Nanobody variants against a RelE/ParE family toxin

The target is a RelE/ParE family toxin from a type II toxin-antitoxin system of Weeksellaceae, and the sequence may be one domain of it. The binder is a 118-residue nanobody.

Target sequence: MRVVFTKIAEISYGEILQFLSEVWTQREMNVFIDDVESIVTQLMEGKYRMFQKSQAGTRSALIGKKHVRMFFRKENENQINVILFFDMRQNPEKIIDLL

Starting nanobody: EVQLVESGGGVVQPGGSLRLSCAASGFTLNYYKMAWYRQAAGIERELIASISATGATNYVDSVKGRFTISRDNSENTMYLQMNSLRAEDTGLYYCARLSLGSSGNNYWGQGTLVTVSS

Computed backbone of the complex, before any changes:
């Protein structure tokens, strides 16, 4: 399974990393990064349908049982797009506008 | 915007050493898996070394023990120390920020040329 990051996903991931680095230790940052990589590995293995259904035909995973959610959508039989990383402490109505 | 700029390439004799640098801007280098690739004339780029966000390093067998990948957070810069250089190390060296997903979304520099010749 190909896993592709959209431009919005790359931007939102980078913004969240920058924000979290201001309040988290490097160890906490490393755990967060490892958790994201674990989800991506599962998607590459074709593990898609076990993830929670979400808005706009996406599925999502909560990263490390914290407040950041990763949104992705299967585009075809061979590709999943990672679309957005979102801090769920923000207004969740914004999510549909970004998907 | 994401930019990667390689430097430190040049002409060196067999057995010599070079240190390549990759200056990153538009992102924090240490949050991403980073890599060095090499391209000899007429063949595809090959991965030669990588460093994960947590600092784990990997090397292909042909450079293991001779090349060392490293990074410096204060300079947002990755390095490749190349020792015991051989003629077959001649090529264009690229740094890359590797995508978390499939490799098609990597970011690349423009490359720096290394020539090993007597």

The site has two parts: the target's N-terminus, where Met1 leads into a strand from Arg2 to Phe5, and a helical surface that includes Glu10, Tyr13, Leu17, Gln18, Ile33, Asp34 and Met44. Numbering is sequential along each chain and follows no antibody scheme. All structures and binding effects here are computed rather than measured. Each round tests a mutation on the baseline, the best design so far.

1. Methionine goes in place of Asn105, a CDR3 residue that hydrogen-bonds to the backbone of target Phe5. Following this mutation, the complex shows essentially unchanged predicted binding. Met105 rests against target Lys7, which may offset the lost hydrogen bond. The baseline keeps Asn105.

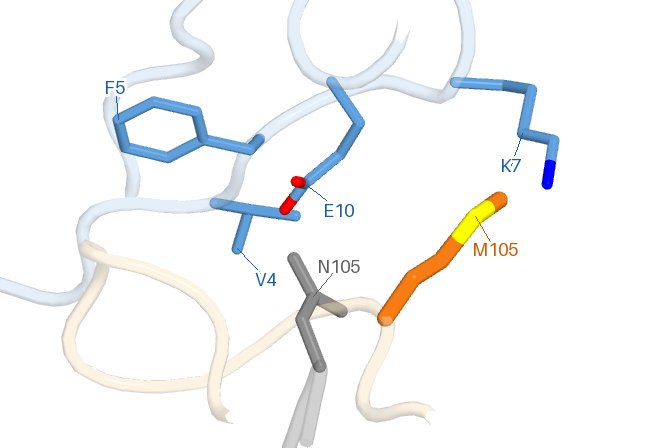
Methionine (orange) in place of Asn105 (gray), with target Val4, Phe5, Lys7 and Glu10 in blue. The close-ups each come from a single predicted structure, whose polar contacts are dashed; only those that persist from model to model count as bonds in the text.

2. Serine in place of Arg97 removes a CDR3 salt bridge to target Glu10. On a quick pass, this seems to hurt predicted binding badly. The variant cannot be placed reliably on the target, so the value of the long, positive side chain is only an inference. Arg97 stays.

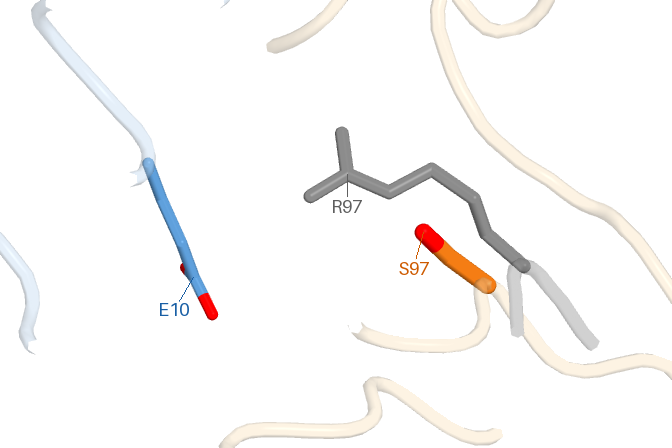
Serine in place of Arg97, with target Glu10.

3. Asparagine goes in place of Ser102 in CDR3, where both backbone and side chain hydrogen-bond to the backbone of target Val3. The thing to know about this mutation is that it strengthens the modelled interaction. Asn102 keeps both bonds, adds one to the backbone of target Met1 and lies against target Arg2 and Met44. This broader hold probably outweighs the loss of the bond from binder Asn105 to target Phe5. Asn102 joins the baseline.

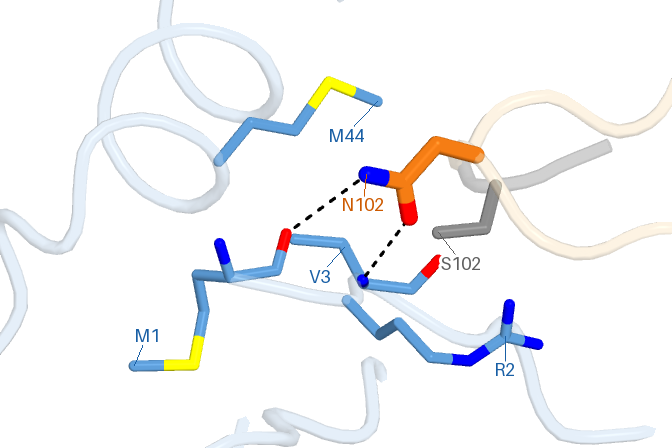
Asparagine in place of Ser102, with target Met1, Arg2, Val3 and Met44.

4. Tyrosine goes in place of Leu100, the CDR3 residue nestled against target Phe5 and Tyr13. Once it is introduced, the nanobody is predicted to be a weaker binder. Tyr100 touches the same two rings, and binder Ser103 gains a contact with target Val4, so the contacts alone do not explain the drop. A larger, more polar ring may fit less comfortably. Leu100 stays.

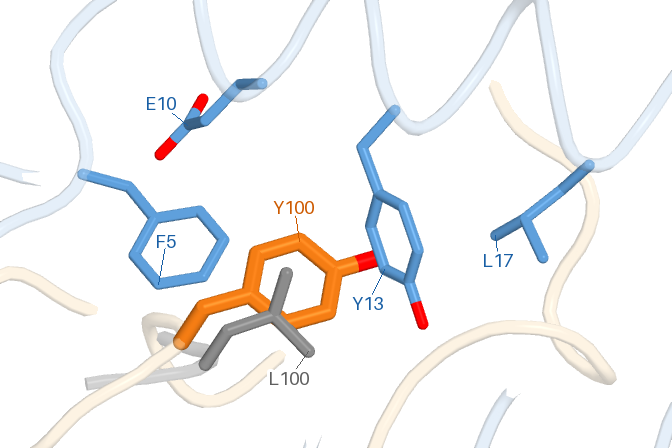
Tyrosine in place of Leu100, with target Phe5, Glu10, Tyr13 and Leu17.

5. Aspartate goes in place of Gly101 in CDR3, which only grazes target Val3, Phe5, Val40 and Met44. Following this mutation, the complex shows impaired computed binding. Asp101 meets target Val3, Val4 and Phe5 and bonds to the Phe5 backbone, while binder Arg97 regains a salt bridge to target Glu10. The cost of putting a charge among hydrophobic residues probably exceeds these gains. Gly101 stays.

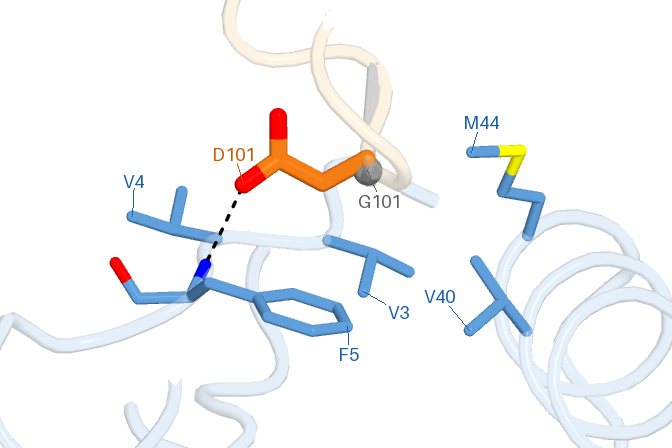
Aspartate in place of Gly101, with target Val3, Val4, Phe5, Val40 and Met44.

6. Tryptophan goes in place of Asn102, which bonds to the target backbone at Met1 and Val3 and touches Arg2 and Met44. At first look, the mutation seems to hurt predicted binding severely. No dependable model of the complex emerges. The indole is plausibly too bulky, and it cannot reproduce the amide's hydrogen bonding. Asn102 stays.

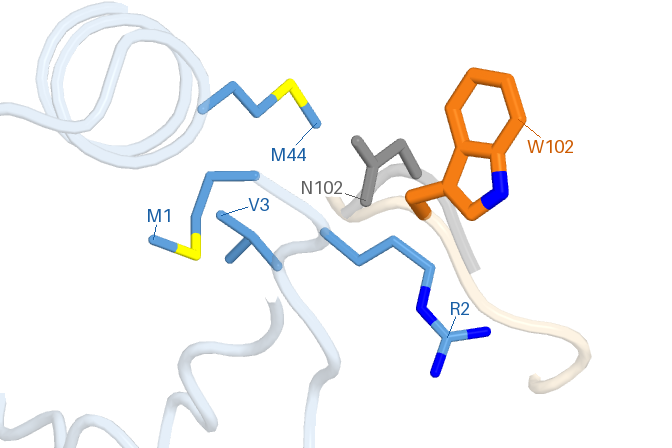
Tryptophan in place of Asn102, with target Met1, Arg2, Val3 and Met44.

7. Arginine goes in place of Tyr32, a CDR1 residue that leans on target Leu17 in this baseline. The thing to know is that it leaves the modelled interaction about as strong as before. Arg32 and binder Arg97 both form salt bridges with target Glu10, while binder Tyr107 loses its hydrogen bond to that residue. The charge pairing appears to balance what is lost. Tyr32 stays.

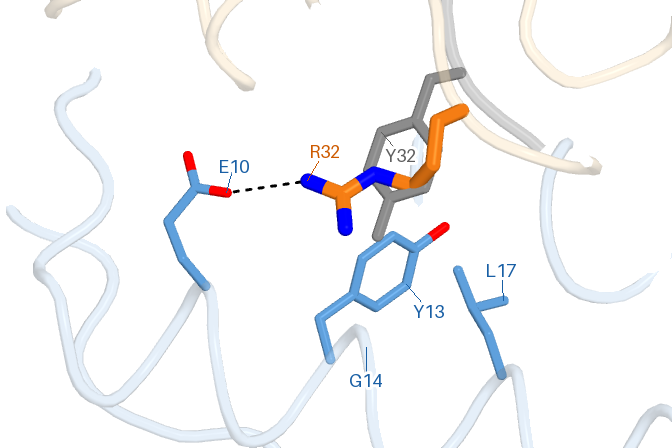
Arginine in place of Tyr32, with target Glu10, Tyr13, Gly14 and Leu17.

8. Arginine goes in place of Thr54 in CDR2, which here just brushes target Asp34. Once it is introduced, the nanobody becomes a tighter binder in the prediction. Arg54 lies along target Asn30 and forms a salt bridge with Asp34, so added reach and complementary charge are the likely reasons. Arg54 is carried forward.

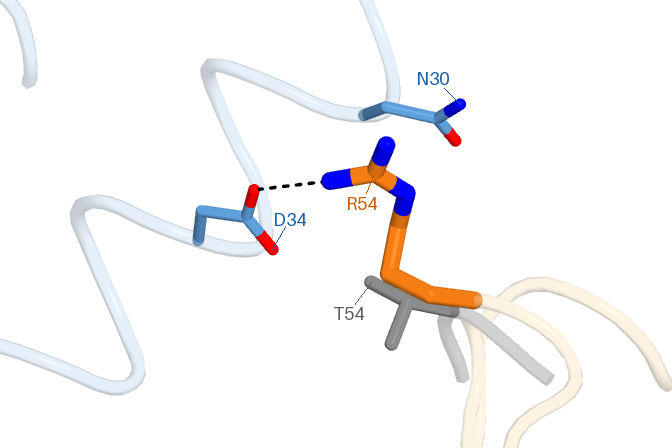
Arginine in place of Thr54, with target Asn30 and Asp34.

9. Isoleucine goes in place of Thr28, a CDR1 residue in marginal contact with target Gln18. Following this mutation, the complex shows improved predicted binding. Ile28 settles against Gln18, probably because it offers more nonpolar surface while keeping threonine's branched shape. Ile28 enters the baseline.

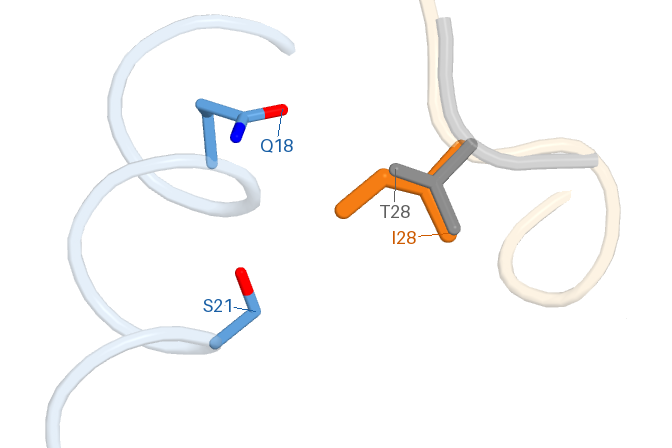
Isoleucine in place of Thr28, with target Gln18 and Ser21.

10. Leucine goes in place of Thr57, a CDR2 residue with no consistent target contact. A quick pass suggests the mutation is neutral for computed binding. Leu57 finds no lasting partner either, as expected for a position outside the interface. Thr57 stays.

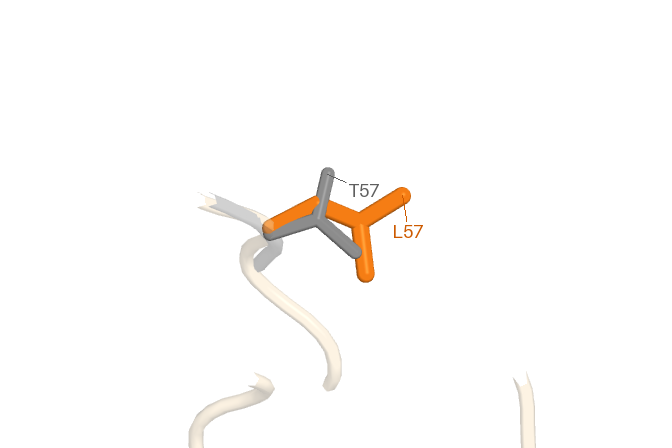
Leucine in place of Thr57, with no target residue near enough to draw.

11. Aspartate goes in place of Ser99, a CDR3 residue that makes no persistent contact with the target. The thing to know here is that the predicted interaction strengthens. The contacts do not explain this, since Asp99 sits near target Glu10, a like charge that should repel it. An effect on loop shape is possible but untested. Asp99 is carried forward.

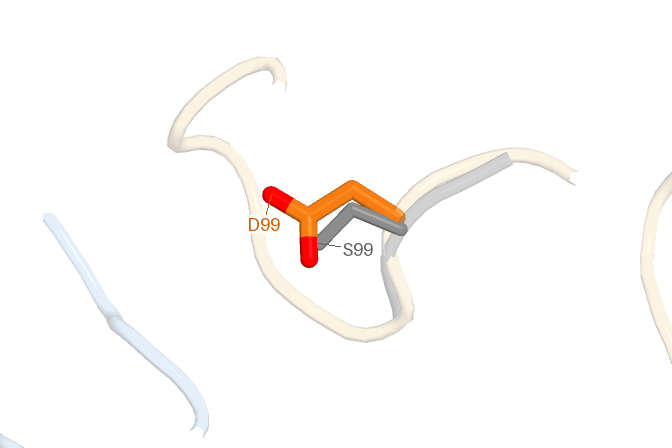
Aspartate in place of Ser99, with no target residue near enough to draw.

12. Leucine in place of Asn102 removes the amide that bonds to the backbone of target Met1 and Val3. Once it is introduced, the nanobody is expected to be a much weaker binder. Leu102 retains only the contact with target Met44. Leucine is close to asparagine in size, which suggests that this position depends on hydrogen bonding more than on filling space. Asn102 stays.

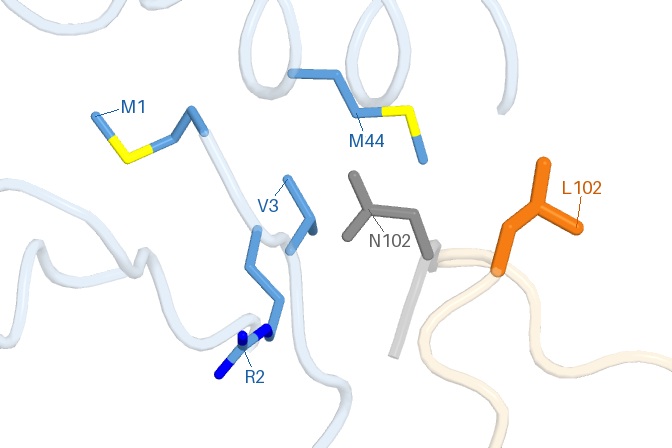
Leucine in place of Asn102, with target Met1, Arg2, Val3 and Met44.

13. Asparagine goes in place of Arg54, which touches target Asn30 and pairs with Asp34. Following this mutation, the complex shows about the same predicted binding. Asn54 hardly reaches Asp34, so the salt bridge looks dispensable and may not account for round 8. The contacts leave open why asparagine matches arginine when threonine does not. Arg54 stays.

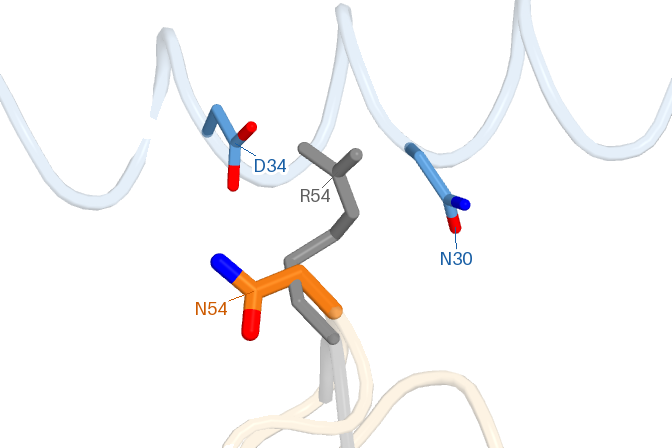
Asparagine in place of Arg54, with target Asn30 and Asp34.

14. Phenylalanine goes in place of Tyr31, the CDR1 ring set against target Leu17, Ser21, Met29 and Ile33. On a quick pass, the mutation seems binding-neutral in the model. Phe31 keeps the same partners, implying that the ring does the work and the hydroxyl adds little. Tyr31 stays.

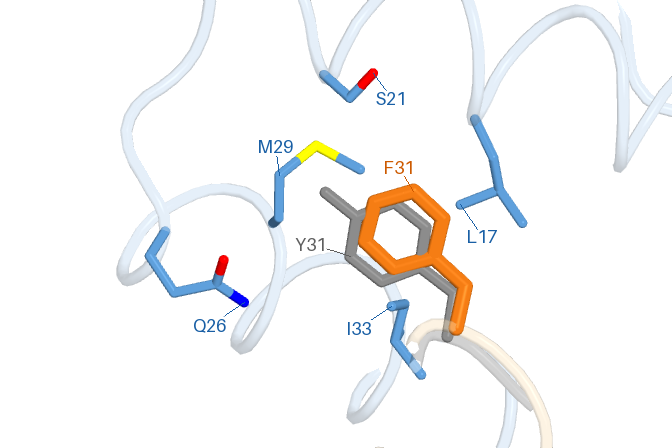
Phenylalanine in place of Tyr31, with target Leu17, Ser21, Gln26, Met29 and Ile33.

15. Phenylalanine goes in place of Tyr107 in CDR3, which touches and hydrogen-bonds to target Glu10. The thing to know is that this leaves predicted binding more or less alone. Phe107 has no stable target contact, so the bond to Glu10 probably contributes little. Tyr107 stays.

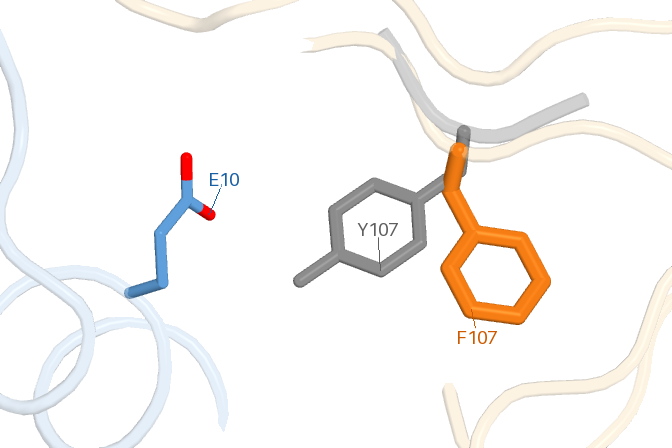
Phenylalanine in place of Tyr107, with target Glu10.

16. Glycine in place of Leu100 removes the side chain that meets target Phe5 and Tyr13. Once it is introduced, the nanobody becomes a far weaker binder in the computation. Gly100 only skims target Phe5 and Val40, though binder Ser103 picks up target Val4. Lost hydrophobic packing is the likely cause, perhaps along with a looser loop. Leu100 stays.

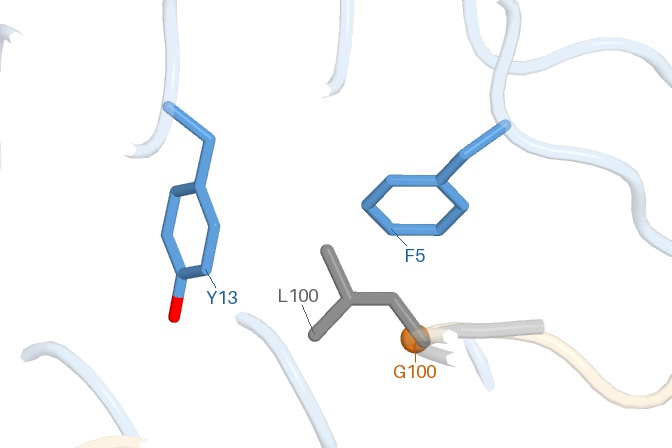
Glycine in place of Leu100, with target Phe5 and Tyr13.

17. Leucine goes in place of Tyr32, which now rests on both Tyr13 and Leu17 of the target. Following this mutation, the complex shows greatly impaired predicted binding. Leu32 keeps both partners, but binder Tyr31 loses target Ser21, a small change that hardly explains so large a drop. Leucine may lack both the ring's broad surface and the compensating salt bridge of arginine. Tyr32 stays.

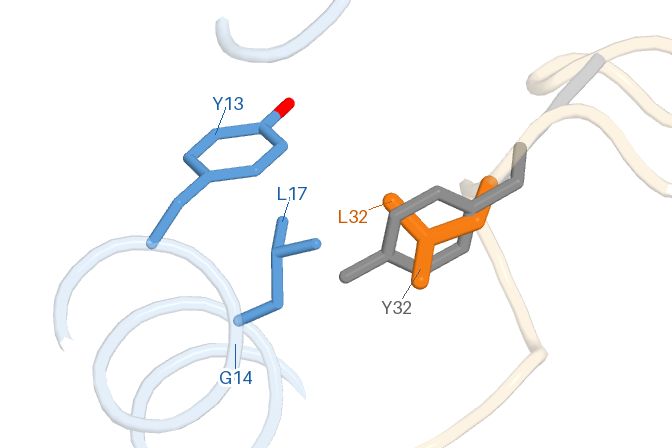
Leucine in place of Tyr32, with target Tyr13, Gly14 and Leu17.

The best design overall carries Ile28, Arg54, Asp99 and Asn102. Its predicted binding is far better than that of the start, and its interface is modelled with confidence.

Final nanobody: EVQLVESGGGVVQPGGSLRLSCAASGFILNYYKMAWYRQAAGIERELIASISARGATNYVDSVKGRFTISRDNSENTMYLQMNSLRAEDTGLYYCARLDLGNSGNNYWGQGTLVTVSS

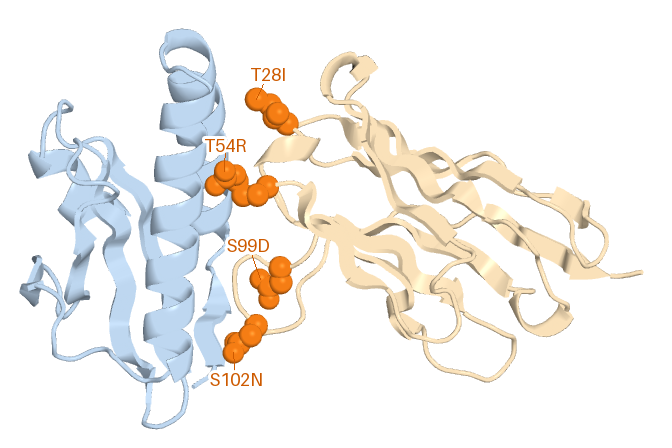
The whole final complex, with the target in pale blue, the binder in pale orange and side chains that differ from the start as orange spheres.

The predictions favor a binder that holds both the target's N-terminal strand and its helices. In CDR3, that means asparagine at 102 to hydrogen-bond with the target backbone, leucine at 100 against target Phe5 and Tyr13, and glycine at 101. Arginine at 97 and aspartate at 99 are each preferred to serine, although the Arg97 salt bridge is absent from the final model and the benefit of Asp99 is unexplained.

Along the helices, the predictions favor isoleucine at binder position 28, an aromatic ring at 31, tyrosine or arginine at 32, and arginine or asparagine at 54. Positions 57, 105 and 107 tolerate the mutations tried. The models argue against hydrophobic side chains at 102, a negative charge at 101, glycine or tyrosine at 100, serine at 97 and leucine at 32.